User: My target is a bacterial HEAT repeat domain-containing protein. Where does my minibinder sit on it?

Target sequence: MSSDMFGNLMEWGKVLQNLEELKQSGRLSEHQPGLVRILRYRNNWRLREAVLGCLNEVFGPSEELVKEVLNLAKDEGTYHEARILAIQALACLLANFKGSCARDAREMRDSAVQCMEAMLNSAQPPLIHQAAKASRDAITRKPQSRPVAHTSLAGR

Starting binder: SLKEEILEMRAYDLVHKLKQASNLAWKEAGEEKKPLVMEIDILIQEIHDEKDEEKIKELTRKIKGVVEKINLSALLKELFRKAMDGFLN

Predicted complex (target, then binder):
Amino acid sequence: MSSDMFGNLMEWGKVLQNLEELKQSGRLSEHQPGLVRILRYRNNWRLREAVLGCLNEVFGPSEELVKEVLNLAKDEGTYHEARILAIQALACLLANFKGSCARDAREMRDSAVQCMEAMLNSAQPPLIHQAAKASRDAITRKPQSRPVAHTSLAGR
Amino acid sequence: SLKEEILEMRAYDLVHKLKQASNLAWKEAGEEKKPLVMEIDILIQEIHDEKDEEKIKELTRKIKGVVEKINLSALLKELFRKAMDGFLN
């Protein structure tokens, strides 16, 4: 039985309250092992989806957290909505993922892109394809303040 | 098969709408009624795992019974009703 601050996951109301308090205080990043434990609790869609929905507030995500979200995204035994949320969260997580070095960050991004492309090249529900395409595009998009934008005319 | 794919999409739509209604029920319900919302959440989880249409209908009817016990607002009751009737009918 884990002794992290979330405690007994069957006490859904208290867990949700703790998640909201951590989000509001900007402290989600300090409790990542607990977030991973919640994501692994397959019998509670409400808790898993609450965590997936707040991953944009996790800075310096651990390799374990990113890998767990990636595993959920590609797990065909997981219901579609959880997979979609995991796929959508990857871009935010990877934007904040540093690993031990820049090579680690590149390798994790490449691994996620390969996963999205594998989904796009296989038989998947249409909503999974839609999410995978959007996530791949977001992960590979370069942050831009480039000269190309200098020719933006009619609100282009 | 095509029949199984159609059922899967219908079940996905049902679950999606039920989750939206359940999220609102969680916010609206007083502390003493939250166990009933959790019962709905358990039933939604069982639908996730179910492949048989008649069993999904049975689970949906159980959710309908629990919703009647929570004494939700008229708007929220209508959201649950629309989701469930869309699948049952």

Advisor: The site comprises the target's helical residues W12, G13, L16, Q17, E20, W45, R46, E49, H80, E81, I84 and L127, plus loop residues N43, N44 and Y79. The binder meets it with its first two helices. All structures and binding outcomes here are computed, not measured.

User: Each trial mutates the best binder so far, the template. Would you keep E8Q+S22W or drop it?

Advisor: Drop it; predicted binding suffers badly. In the template's first helix, E8 hydrogen-bonds to target H80, while S22 lies against target W45 and bonds to target R46. The variant cannot be placed reliably. Tryptophan may be too bulky for serine's space, though either mutation could be responsible.

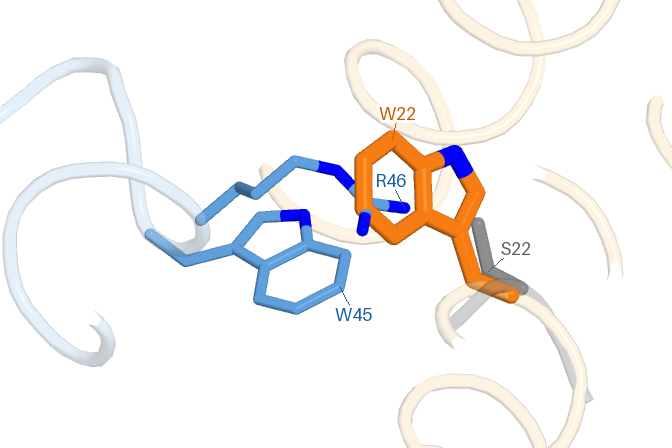
S22W overlaid on the template's pose, with the old side chain gray, the new one orange, and target W45 and R46 blue. Throughout, dashed lines are the polar contacts of just the one model drawn; only those that persist from model to model count as bonds in the text.

User: What happens to binding with Y12H+V37E?

Advisor: It is predicted to stay roughly unchanged, so the template stands. Histidine keeps Y12's contacts with target E81 and L127 but loses H80. On helix 2, E37 gains a contact with target W12, while binder S22 and W26 lose some of theirs. These shifts may cancel out.

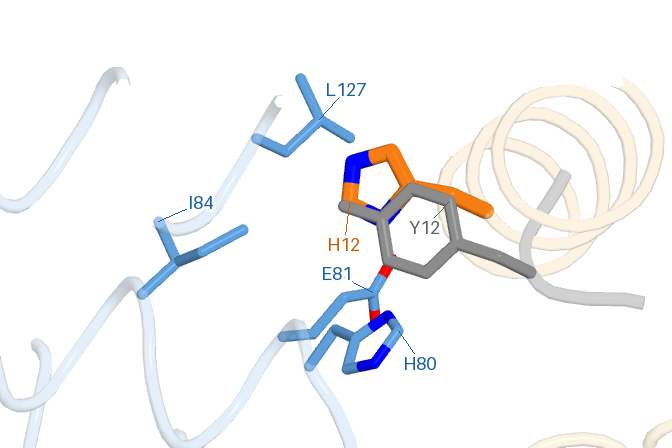
Y12H beside target H80, E81, I84 and L127.

User: Does D41E+H48G reduce binding?

Advisor: Yes, it sharply reduces predicted binding, leaving no dependable pose. On helix 2, D41 nestles against target W12 and W45 and forms a salt bridge with R46; binder H48 rests on target W45 and Y79. Glutamate may be too long, and glycine both removes packing and tends to loosen helices.

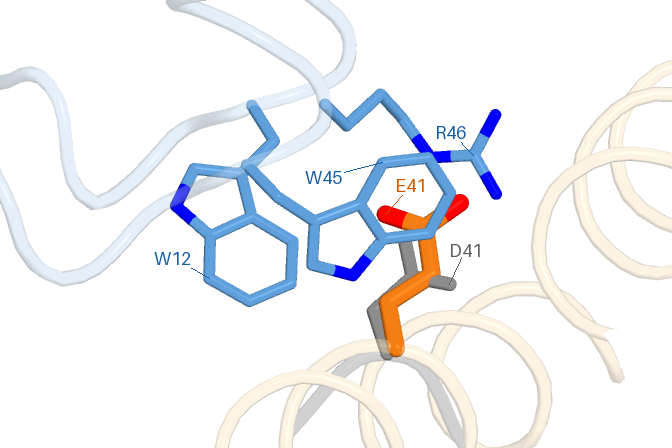
D41E overlaid on the template's pose, near target W12, W45 and R46.

User: Would you keep N23Q+I44L?

Advisor: Drop it; modelled binding suffers, and its placement is uncertain. Binder N23 hydrogen-bonds to target R46, and binder I44 touches target W45. Both mutations preserve the chemistry, which suggests that length or branching matters at one of these positions.

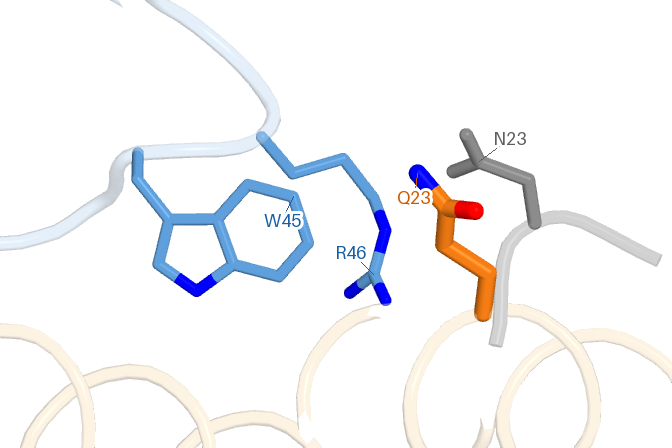
N23Q beside target W45 and R46.

User: What happens if we go with Y12H+D41Q?

Advisor: Predicted binding gets much weaker, with no clear pose. In the template, Y12 covers target H80, E81 and L127, and D41 pairs with target R46. Since Y12H is tolerated alongside V37E, suspicion falls on glutamine, which may be too long beside the target's two tryptophans.

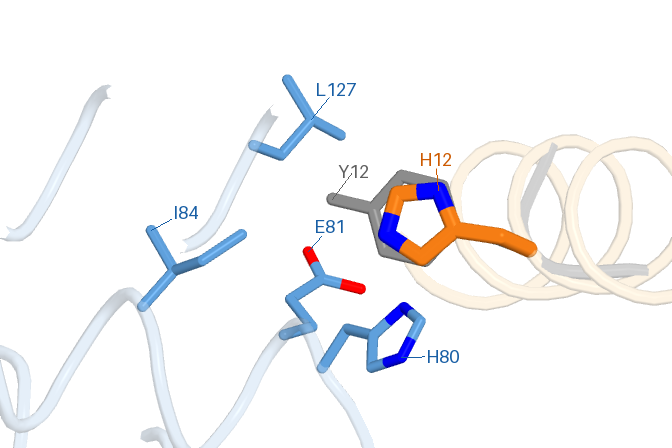
Y12H overlaid on the template's pose, near target H80, E81, I84 and L127.

User: Does I42E+H48I reduce binding?

Advisor: No, it increases predicted binding, and this becomes the template. I48 keeps histidine's contacts with target W45 and Y79, while E42 gives up isoleucine's contact with target W12. Binder K19 and S22 also lose some packing. A nonpolar side chain at 48 plausibly suits the two aromatic rings, but the contacts alone don't explain the gain.

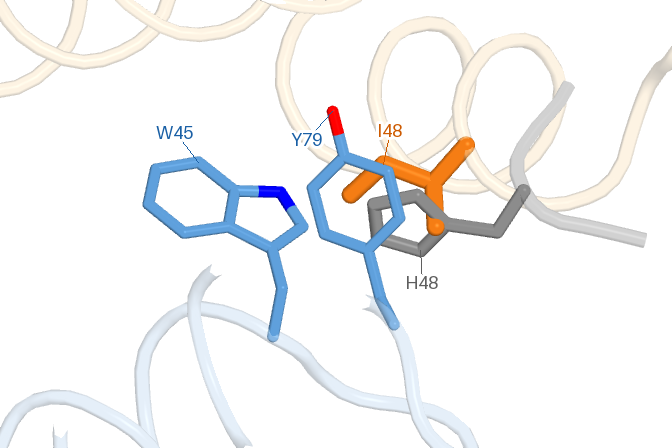
H48I beside target W45 and Y79.

User: Keep or drop Y12Q+K19N?

Advisor: Drop it; computed binding falls steeply, and no trustworthy pose emerges. Binder Y12 touches target E81, while binder K19 lies along target W45 and forms salt bridges with E49 and E81. Short, neutral asparagine probably cannot serve both acids.

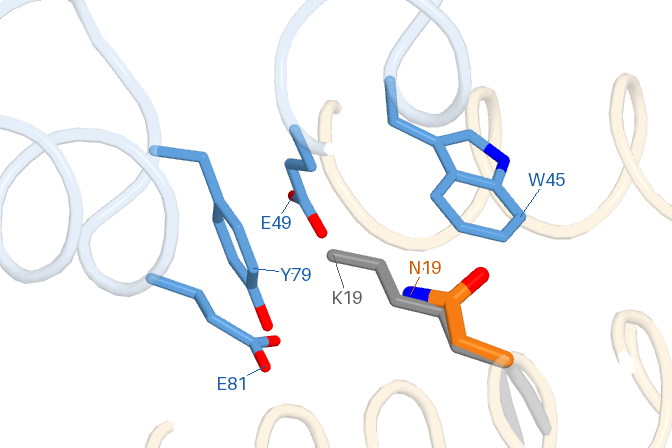
K19N overlaid on the template's pose, near target W45, E49, Y79 and E81.

User: What does E31N+Q45D do to binding?

Advisor: It weakens in the prediction. Binder position 31 loses a glancing contact with target Q17. D45 keeps glutamine's hydrogen bond to the backbone of target W45, but its packing moves from target N43 to N44 and W45. A shorter, charged side chain may suit this loop less well.

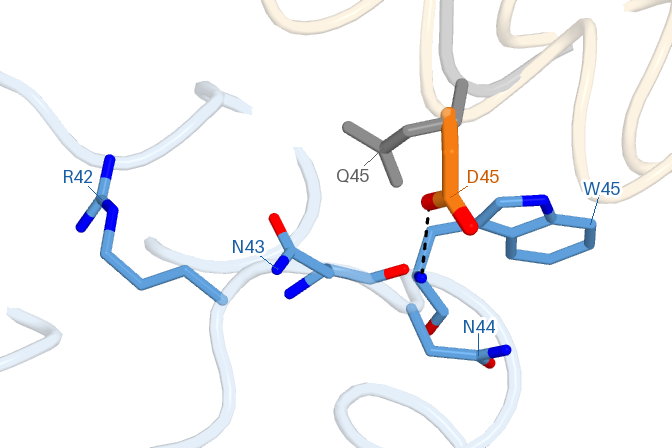
Q45D beside target R42, N43, N44 and W45.

User: Does D41A+I48T reduce binding?

Advisor: Yes, the predicted loss is large, and the pose is unresolved. Alanine has no polar group to replace D41's pairing with target R46. Threonine offers target W45 and Y79 less nonpolar surface than I48 does. Either loss could matter.

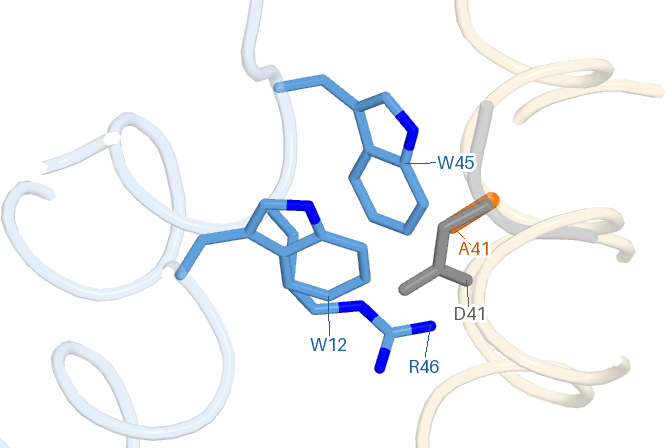
D41A beside target W12, W45 and R46.

User: Would you keep W26K+D41E?

Advisor: Drop it; expected binding suffers greatly, with no reliable placement. On helix 1, W26 spreads over target W12, G13 and L16, a surface that slender, charged lysine probably covers poorly. D41E also appears in an earlier losing pair, so W26K cannot take all the blame.

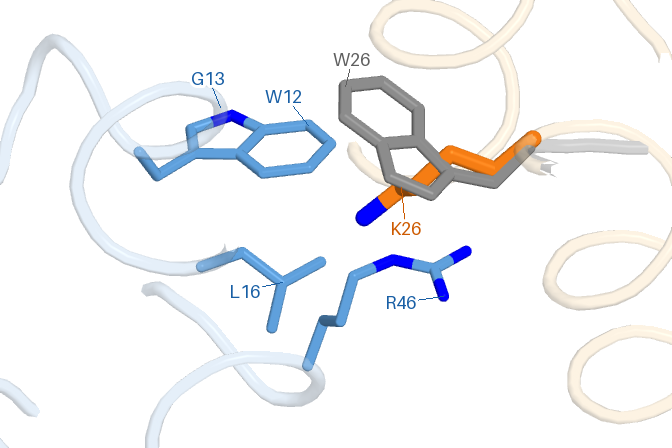
W26K overlaid on the template's pose, near target W12, G13, L16 and R46.

User: What happens with K19E+Q45K?

Advisor: Modelled binding gets much weaker, and the binder finds no convincing position. K19E puts a negative charge where lysine pairs with target E49 and E81, likely turning attraction into repulsion. Q45K may also disrupt the hydrogen bond to the backbone of target W45.

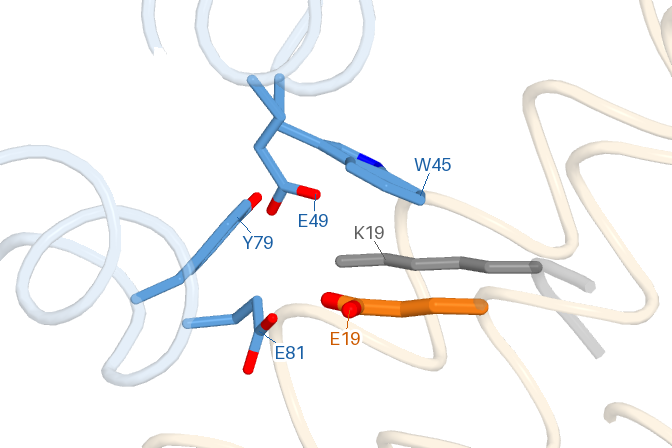
K19E beside target W45, E49, Y79 and E81.

User: Does D41S+D49N reduce binding?

Advisor: No, it greatly increases predicted binding, and both mutations join the template. S41 keeps aspartate's contacts with target W12 and W45 and replaces the salt bridge to R46 with a hydrogen bond. Position 49, previously without a lasting contact, now bonds to target N43. Binder W26 leaves target W12 and bonds to E20, binder E42 bonds to target W12, and binder M38 reaches target G13. Position 41 evidently needs no charge, though the credit cannot be divided.

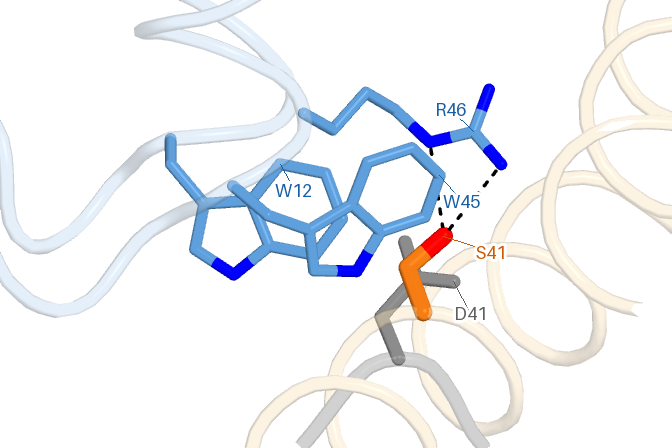
D41S beside target W12, W45 and R46.

User: Keep or drop S22Q+Q45F?

Advisor: Drop it; predicted binding suffers heavily, and the pose is in doubt. Binder S22 bonds to target R46, and enlarging it may cause crowding. Phenylalanine's side chain cannot make binder Q45's hydrogen bond to the target backbone.

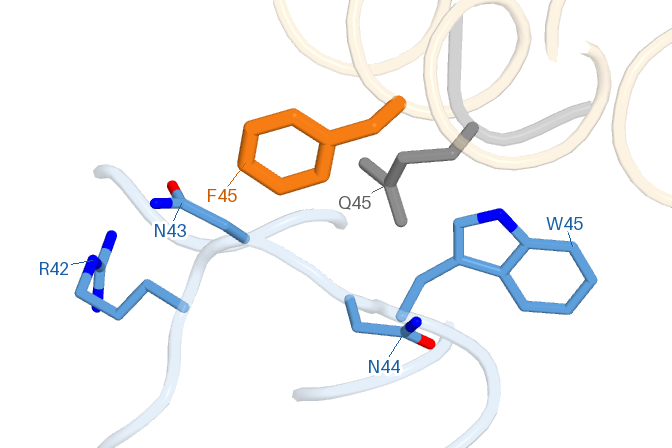
Q45F beside target R42, N43, N44 and W45.

User: What happens if we go with Y12H+Q45R?

Advisor: Computed binding gets weaker, and the binder sits differently. Its residue 12 moves from target H80, E81 and L127 to W12, N44 and W45. Its residue 45 leaves target N43 and W45 for a salt bridge with E81. These new contacts belong to another arrangement, so they don't add to the template's.

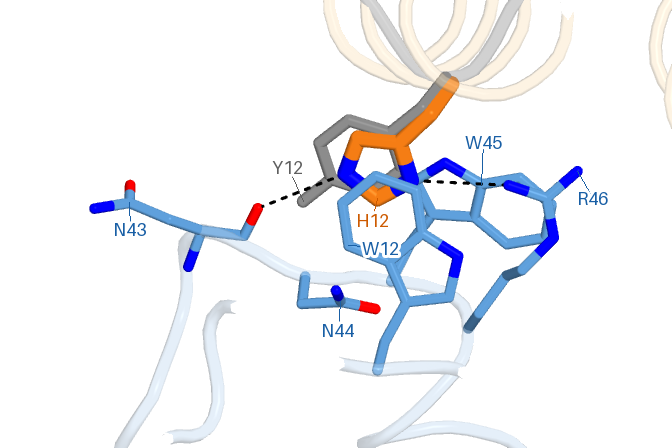
Y12H with the old binder overlaid on the new pose, near target W12, N44 and W45.

User: Does V37A+I44L reduce binding?

Advisor: Yes, by a large predicted margin. A37 loses a faint contact with target R46, while L44 still touches target W45. Binder W26 loses its bond to target E20, although it and binder K19 gain packing. The contacts don't explain so large a drop, but I44L now appears in two losing pairs, hinting that isoleucine's shape matters.

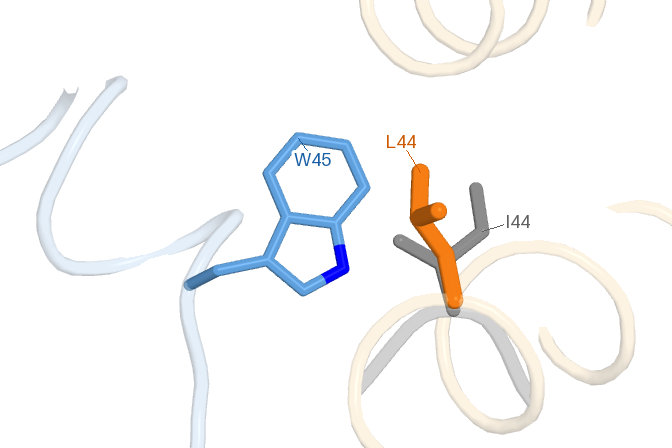
I44L beside target W45.

User: Would you keep K19L+N23W?

Advisor: Drop it; modelled binding is far poorer, with no settled pose. Leucine cannot form K19's salt bridges with target E49 and E81. Tryptophan puts a large ring where binder N23 bonds to target R46, which may add crowding.

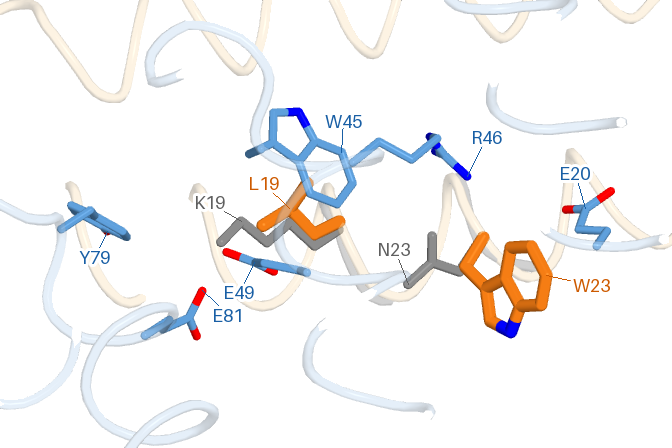
K19L+N23W overlaid on the template's pose, near target W45, R46, E49 and E81.

User: What does Q20K+N23K do to binding?

Advisor: It improves greatly in the prediction, making this the template. K23 trades asparagine's bond to target R46 for packing against W45, and binder S22 and S41 also lose their bonds to that arginine. Binder position 20 has no persistent contact before or after. Extra positive charge may suit a site containing target E20, E49 and E81, but neither lysine is tested alone.

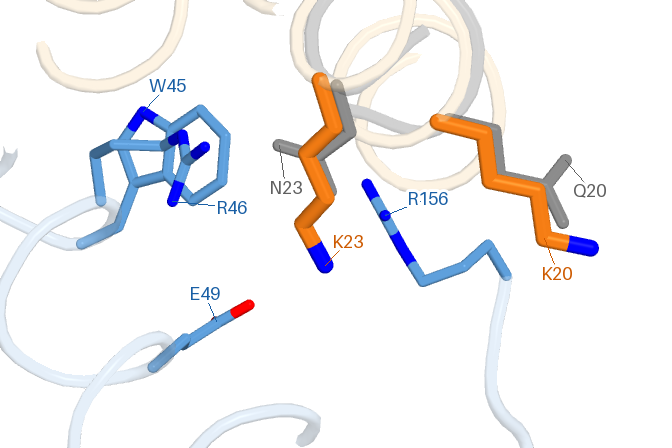
Q20K+N23K with target W45, R46, E49 and R156.

User: Does K34A+Q45E reduce binding?

Advisor: Yes, it strongly reduces predicted binding. A34 loses a marginal contact with target Q17, while E45 keeps glutamine's contacts with target N43 and W45. Binder K23 and W26 gain contacts, including a salt bridge from K23 to target E49, but binder V15, E31 and N49 lose theirs with target Y79, Q17 and N43, respectively. Both mutations make the binder more negative, which this acidic site may disfavor.

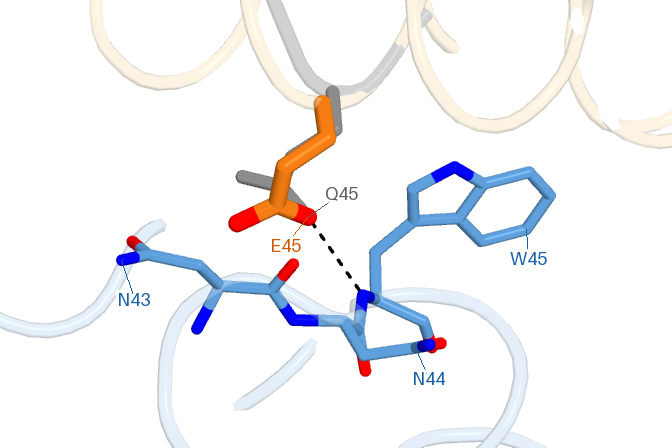
Q45E beside target N43, N44 and W45.

User: Which design is best overall?

Advisor: The one carrying Q20K+N23K+D41S+I42E+H48I+D49N. It is predicted to bind far better than the start, with a confidently modelled interface.

Final binder: SLKEEILEMRAYDLVHKLKKASKLAWKEAGEEKKPLVMEISELIQEIINEKDEEKIKELTRKIKGVVEKINLSALLKELFRKAMDGFLN

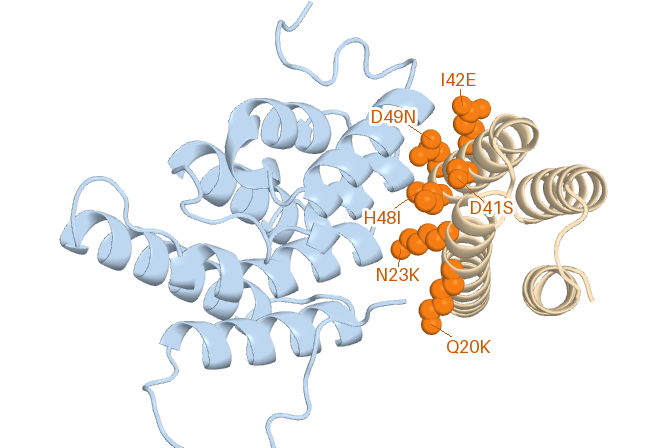
The final complex, with the target pale blue, the binder pale orange, and side chains that differ from the start as orange spheres.

User: What does this target want from a binder?

Advisor: The predictions favor surrounding target W45 with binder K19, K23, S41, I44, Q45 and I48. On helix 1, they favor lysine at 19 to bridge target E49 and E81, with further lysines at 20 and 23. Binder Y12 and H16 also meet target E81, binder V15 touches target Y79, and the large ring of binder W26 covers target L16 and Q17 while bonding to E20.

On helix 2, they favor a small polar residue at 41, isoleucines at 44 and 48 for the aromatic surface, and neutral amides at 45 and 49 to bond with the target's W45 backbone and N43. Binder M38 and E42 lie against target W12, and binder E31 bonds to target Q17.

They disfavor losing the positive charge at binder position 19, enlarging 22, placing glutamate, glutamine or alanine at 41, using leucine at 44, replacing glutamine at 45, or shrinking 48 to glycine or threonine. Because every trial pairs two mutations, each of these single-position preferences remains an inference.